A binder for this site on the co-chaperone DjlA N-terminal domain-containing protein had to cover a largely helical surface rich in glutamate and aspartate. Carboxylates are costly to strip of water unless they receive a positive charge or a hydrogen bond in return, while the nonpolar patches between them call for close packing. All structures here, and all judgments of whether binding improved, worsened or held, were computed rather than measured.

Target sequence: MQIDAAQFTKIMYAVYERFEPASTEVCYRENGKERGKLTAPEAELVVAIAQLAVAADRVEDADERALFEQLAAHIYVHANVATTPPTLGPVEDGERRIDHLKSHAMQLQGKPSAALAYAVAYILAISDMDLDPDEGLMLEILREALGLDEEKADDLLPIVSELITPPE

Starting nanobody: QVQLVESGGGLVQAGGTLKLSCAASGSTISYIRLAWYRQAPGKQRELVASIAITGTINYADSVKGRFTISKDNAENTLYLRMNSLKPEDTAVYYCKAILLAGRLHGPYWGQGTQVTVSS

The two are predicted to dock like this:
């Protein structure tokens, strides 16, 4: 699965439209002068959450690593972060991974970037076309830690899935 | 495809009890987000209760302490036990599922079951 800049921009619009309705007119523009702007600290948290959300058995998958690198690069571009984003690599095991993910997620609560972190984690989870039960559970843990409303999250994921799905 | 079928609605006097059921097919409910909604005549559909995949339960303020949501994974069925029913609980009750499997996500809705509470 590959996600280009245009597709990622549509995902950003879908997120900010639903979680910042008053700011849906223009979420971002060229040169980064927009309402609902993703900040550098927020971008780093979104990427860190995505890194921790990937299942341990998928970090060695070349396609999963490539997709993560594309998403991280797009996130950093939208936040005007000039440094190279991290690559998908070894993360903490078990309870420490979950605790670390929750700690990062809590820092995004109340911000539209919380919903972006959720959408990015979802894209990575469905990259092989099938969401297994452990991935579903991880996404639900993340949604709760981000403080995302169930109804808004339920409305967001189908839209994200459609935006990344090729036409049949 | 997930299919949802509600049952257990009916006419009941105020202060009474009903138990609604939502039988699911096409996927196991242990890995889906489940909820009860209701819609009274002339009103928007509103959340009544939900169960997250984590097991976290939420209730609308209007039903908290009176209604109990539960599920039985072996029976693949979602329940809503409604105690101390009031006339304002009169509505069509719907179950809702969000399936996080591949790119099939829902929402899936049941057909609804009528609950009428008389004074």

Numbering is sequential along each chain, not an antibody scheme. Every residue named below from 118 upward belongs to the target, and the rest to the binder.

At the start, the binder's R33 formed salt bridges with target E140 and D154, and K96 also paired with D154. CDR2 lay against L137, E140, I141 and E144, and hydrogen-bonded to E150.

## Step 1: S30N and Y31F

In CDR1, S30 had no stable contact and Y31 rested on target P133. The double mutant was predicted to bind far better and became the incumbent.

Neither new residue held a contact, but I32, L47 and K96 gained packing against E140, E150 and D154, respectively, while I53 lost a backbone hydrogen bond to E140. The benefit seemed indirect, and this step could not apportion it.

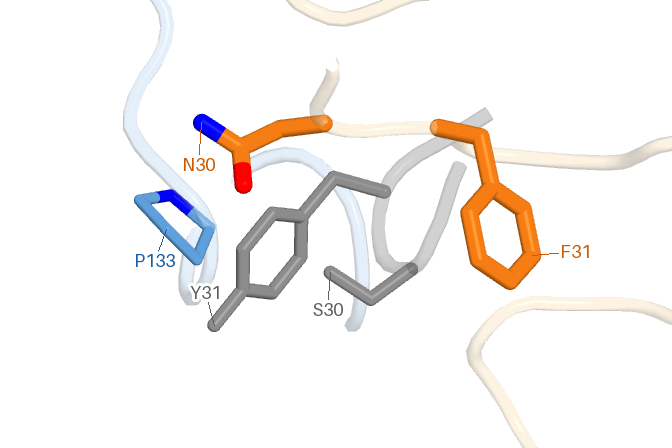
Y31F and S30N with target P133, showing old side chains in gray, new ones in orange and the target in blue. Here and below, any dashes link polar atoms that lie close in one sampled model; the text follows the consensus of the predictions, so the two can differ.

## Step 2: I53S and T56I

In CDR2, I53 packed against target L137 and E140, and T56 hydrogen-bonded to E144. Predicted affinity fell sharply, and both mutations were dropped.

S53 only grazed G136, L137 and E140, and I56 hardly reached E144. Serine probably left space unfilled, and isoleucine had no hydroxyl for the carboxylate; either loss could have dominated.

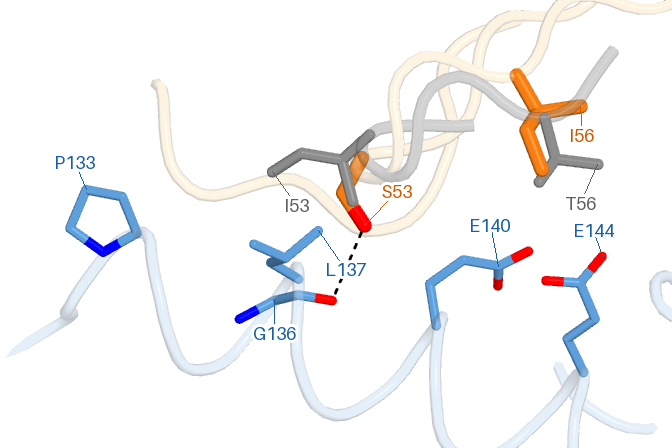
I53S and T56I with target G136, L137, E140 and E144.

## Step 3: R33I and H105F

R33 in CDR1 bridged target E140, E150 and D154, close to the like-charged R143, while H105 in CDR3 hydrogen-bonded to Y122. The variant was predicted to bind far worse, so the incumbent stayed.

It could not be placed reliably on the target. Both mutations removed polar interactions, and either might have been responsible.

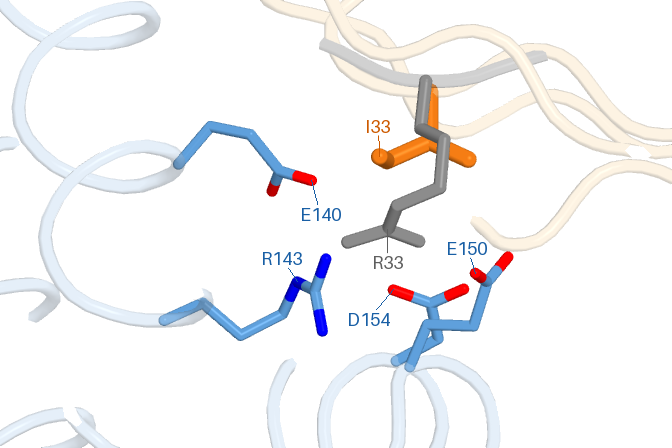
R33I laid onto the earlier pose, with target E140, R143, E150 and D154.

## Step 4: R33I

Here only R33, with its salt bridges and its packing against target R143 and E150, was replaced. Predicted affinity again fell steeply, and arginine was retained.

No dependable binding mode emerged, so R33I was damaging by itself. A long cationic side chain probably compensated the clustered carboxylates as a short hydrocarbon could not.

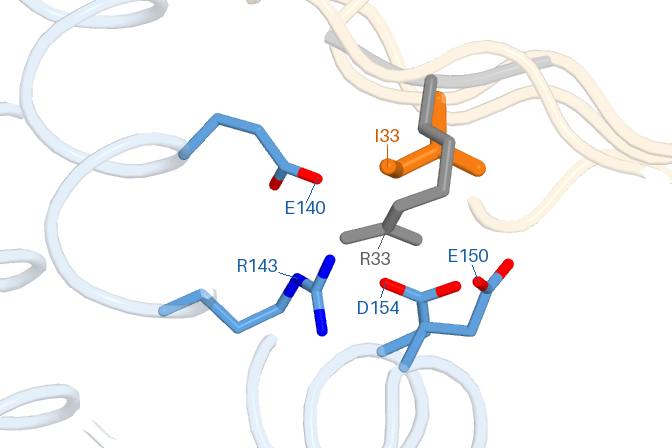
R33I alone, laid onto the earlier pose beside target E140, R143, E150 and D154.

## Step 5: N30S

N30 in CDR1, which had no lasting contact, reverted to serine. This design was predicted to bind better and took over as incumbent.

S30 made no lasting contact either, leaving the gain unexplained. However, the incumbent now differed from the start only by Y31F, which therefore earned the credit for the first improvement.

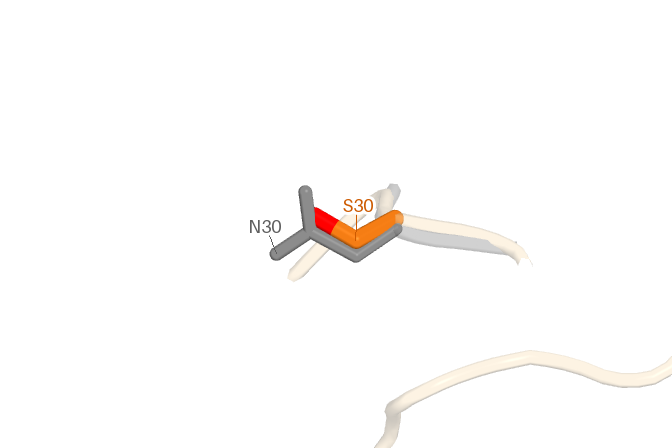
N30S, with no target residue close enough to draw.

## Step 6: A101G

A101 in CDR3 had no stable partner on the target. With glycine there, predicted affinity fell a long way, and the incumbent stood.

G101 made a backbone-to-backbone hydrogen bond with target D132, and the pose shifted. F31, Y37 and I53 gained contacts, but I32 lost its packing against G136 and E140, as did K96 against D154. The rearrangement apparently cost more than the new bonds repaid.

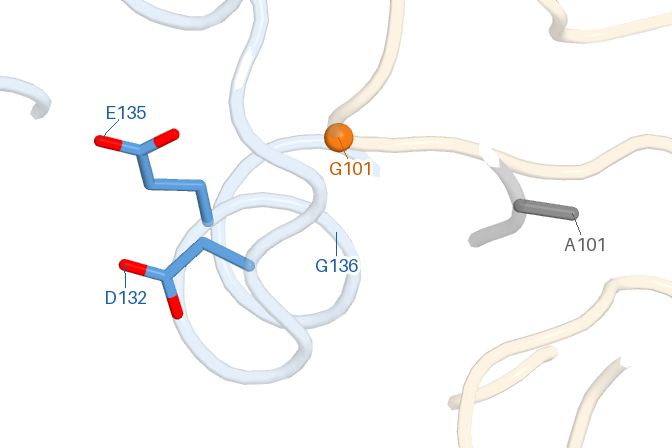
A101G, with the old binder laid onto the new pose, near target D132, E135 and G136.

## Step 7: I98R and R103Y

Within CDR3, I98 leaned on target D154 and R103 on M129. The pair was predicted to bind much worse and was discarded.

The new contacts looked attractive: R98 formed a salt bridge with D154, and Y103 hydrogen-bonded to Y118 and packed against Y122, L131 and L157. Yet H105 lost its bond to Y122, P107 its contact with P158, and K96 its packing against D154. The newcomers may have displaced better interactions, and D154 already had cationic partners.

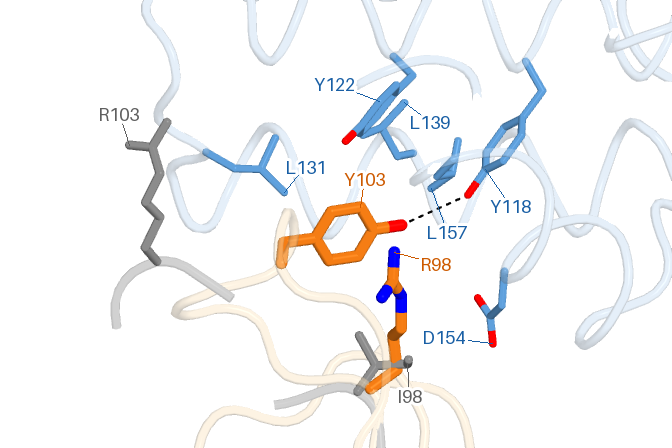
R103Y and I98R, with the old binder laid onto the new pose, among target Y118, Y122, L131, D154 and L157.

## Step 8: I29S and A101G

Neither I29 in CDR1 nor A101 in CDR3 touched the target consistently. Predicted affinity rose, and both mutations were carried forward.

S29 had no stable contact, but the G101 backbone now bonded to that of target L131, and the G102 backbone to D130. Since A101G alone had been harmful, I29S made the difference in this background, perhaps by letting the flexible loop settle differently. I29S was never tried alone.

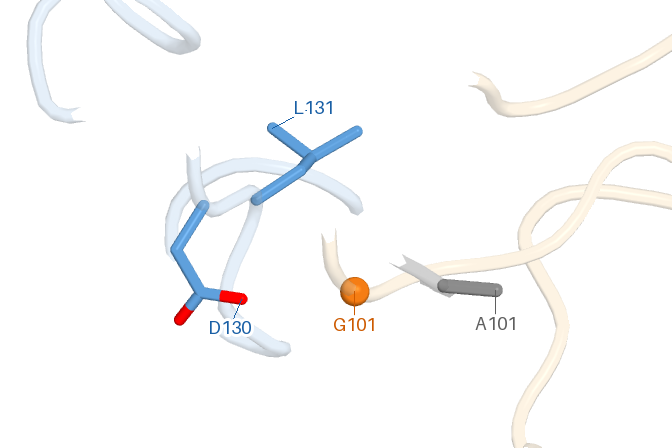
A101G with target D130 and L131.

## Step 9: R33K and G101L

R33 paired with target E140, E150 and D154, and G101 held the L131 backbone. Replacing both brought a large fall in predicted affinity, and neither mutation was kept.

K33 reached E140 and E150 but not D154, while L101 lost the backbone bond and merely brushed D130. Lysine may lack the span of a guanidinium group, and leucine may restrict the loop, but their effects were not separated.

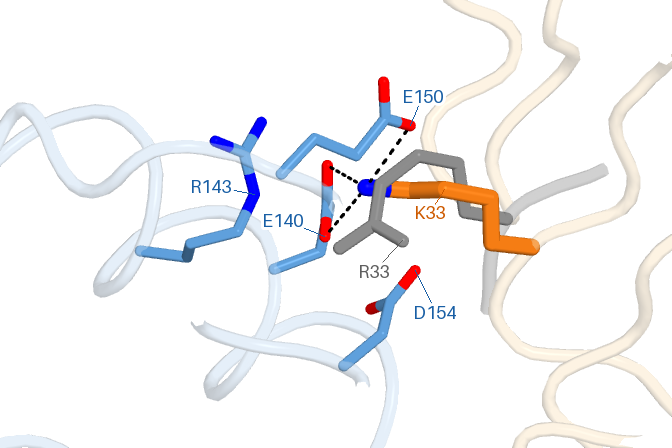
R33K with target E140, R143, E150 and D154.

## Step 10: S50Y and T56R

In CDR2, S50 hydrogen-bonded to target E150 and T56 to E144. Predicted affinity was essentially unchanged, and the incumbent remained.

Y50 packed against E150 and hydrogen-bonded to R143, and R56 formed a salt bridge with E144. Meanwhile R33 lost its bridge to E150, and T54 its bond to E144 and contact with I141. Gains and losses plausibly cancelled.

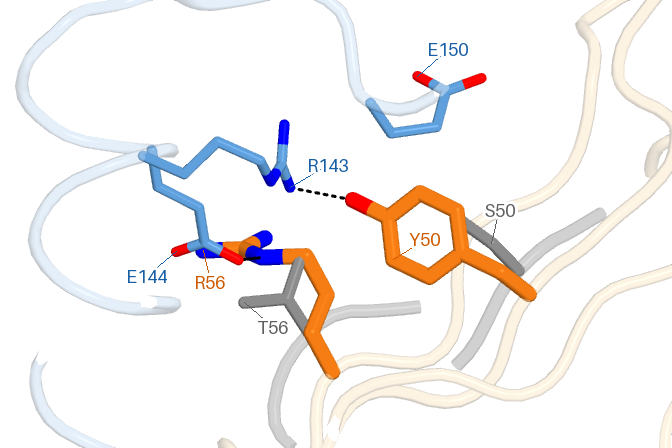
S50Y and T56R with target R143, E144 and E150.

## Step 11: T56N

T56 both packed against and hydrogen-bonded to target E144. The asparagine variant was predicted to bind about equally well and was not adopted.

N56 kept the hydrogen bond, with some reshuffling of contacts elsewhere. Taken with the arginine and isoleucine variants, this suggested that a polar partner for E144 mattered more than its exact shape.

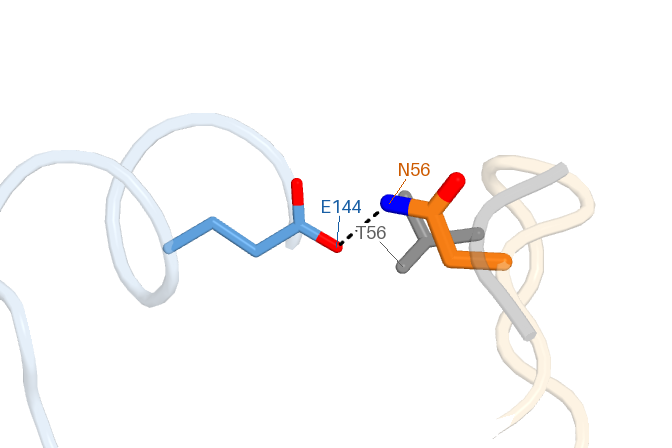
T56N with target E144.

## Step 12: S50H and L100M

S50 bonded to target E150, while L100 in CDR3 sat against L131, D132 and P133. This combination was predicted to bind far worse and was set aside.

H50 only skimmed R143 and E150, and M100 traded D132 for G136. R33 lost its bridge to E150, and R103 its hydrogen bond to T165. Poorer compensation of E150 was a plausible cause, though methionine may have contributed.

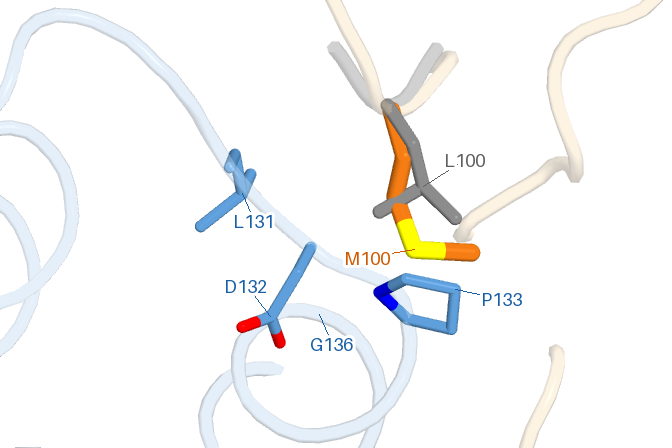
L100M with target L131, D132, P133 and G136.

## Step 13: P107N

P107, late in CDR3, lay against target D154 and P158. Predicted affinity fell heavily, so proline stayed.

N107 hydrogen-bonded to the D154 backbone but gave up that packing, and framework R45 lost its salt bridge to E151. Proline probably supplied both a nonpolar surface and a restraint on the loop.

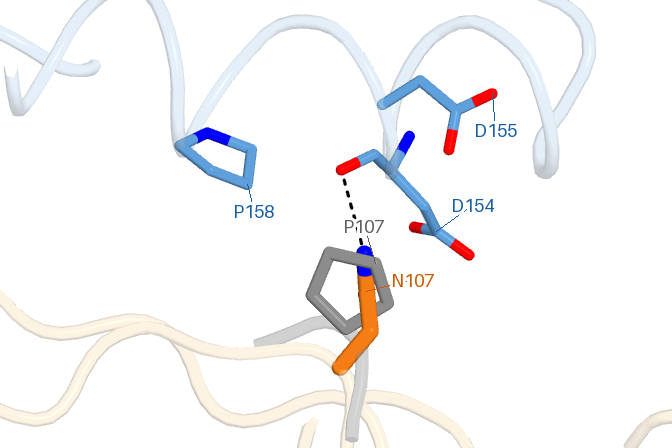
P107N with target D154, D155 and P158.

## Step 14: H105Y

H105 hydrogen-bonded to target Y122 and packed against it and L131. With tyrosine, the nanobody was predicted to bind far worse, and the mutation was rejected.

Y105 found no stable contact, and the bridge from R45 to E151 disappeared. The larger ring probably could not reproduce the fit and bonding geometry of the imidazole.

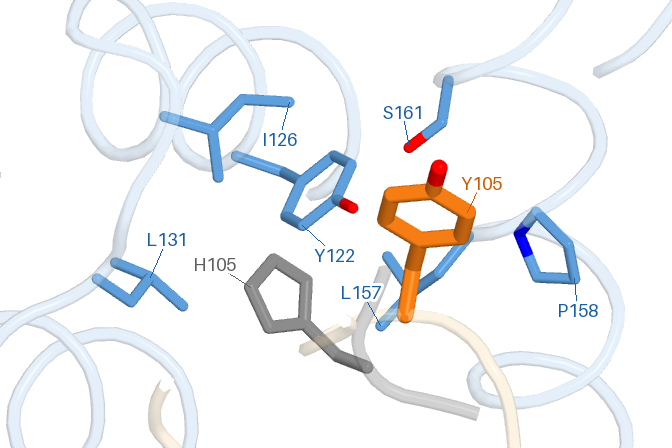
H105Y with target Y122, I126, L131, L157, P158 and S161.

## Step 15: L99F

L99 in CDR3 made no persistent contact with the target. Predicted affinity fell, leaving the incumbent in place.

F99 made none either, so the contacts offered no explanation. An effect on loop shape was one possibility.

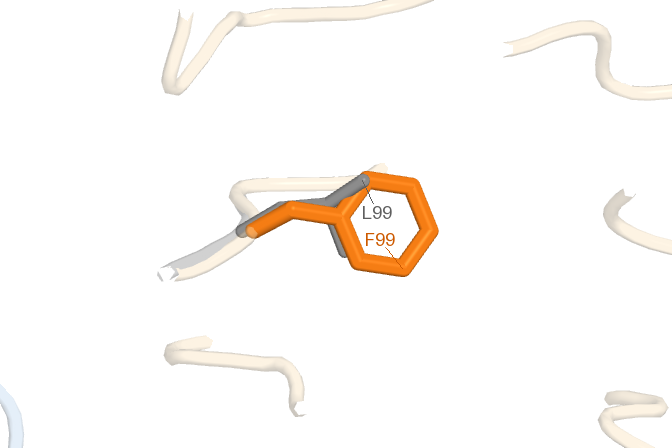
L99F, with no target residue near enough to draw.

## What the target wants

The best design came from step 8. It carried I29S, Y31F and A101G, and was predicted to bind far better than the start, with a confidently modelled interface.

Final nanobody: QVQLVESGGGLVQAGGTLKLSCAASGSTSSFIRLAWYRQAPGKQRELVASIAITGTINYADSVKGRFTISKDNAENTLYLRMNSLKPEDTAVYYCKAILLGGRLHGPYWGQGTQVTVSS

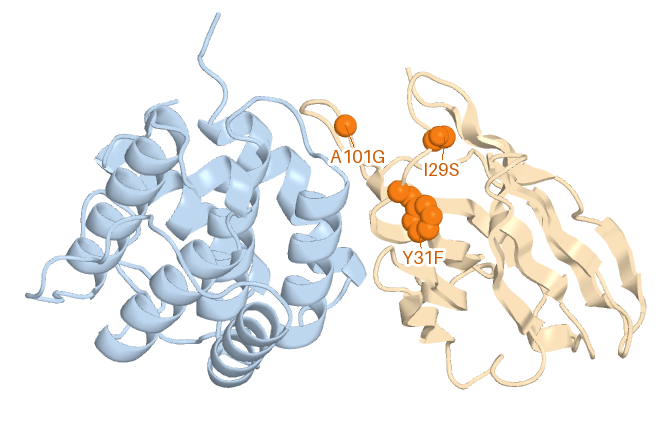
The final complex, with the target pale blue, the binder pale orange and side chains that differ from the start as orange spheres.

The predictions favored a binder that answered the target's carboxylates, above all with arginine at 33 facing E140, E150 and D154. K96 and R45, never varied, added salt bridges to D154 and E151. S50 bonded to E150, and position 56 accepted different hydrogen-bond donors for E144. Nonpolar packing came from I53, L100 and P107, while the compact, polar H105 suited Y122. Glycine at 101 allowed backbone bonding to the target's loop around L131, but was favored only alongside S29. Phenylalanine at 31 helped without a stable contact of its own.

The predictions disfavored a hydrophobic replacement for R33, a larger ring at 105 or added bulk at 99, and loss of P107. Shrinking I53 was also suspect, though tested only in a pair. New hydrogen bonds or salt bridges brought no predicted gain when they came at the expense of this established network.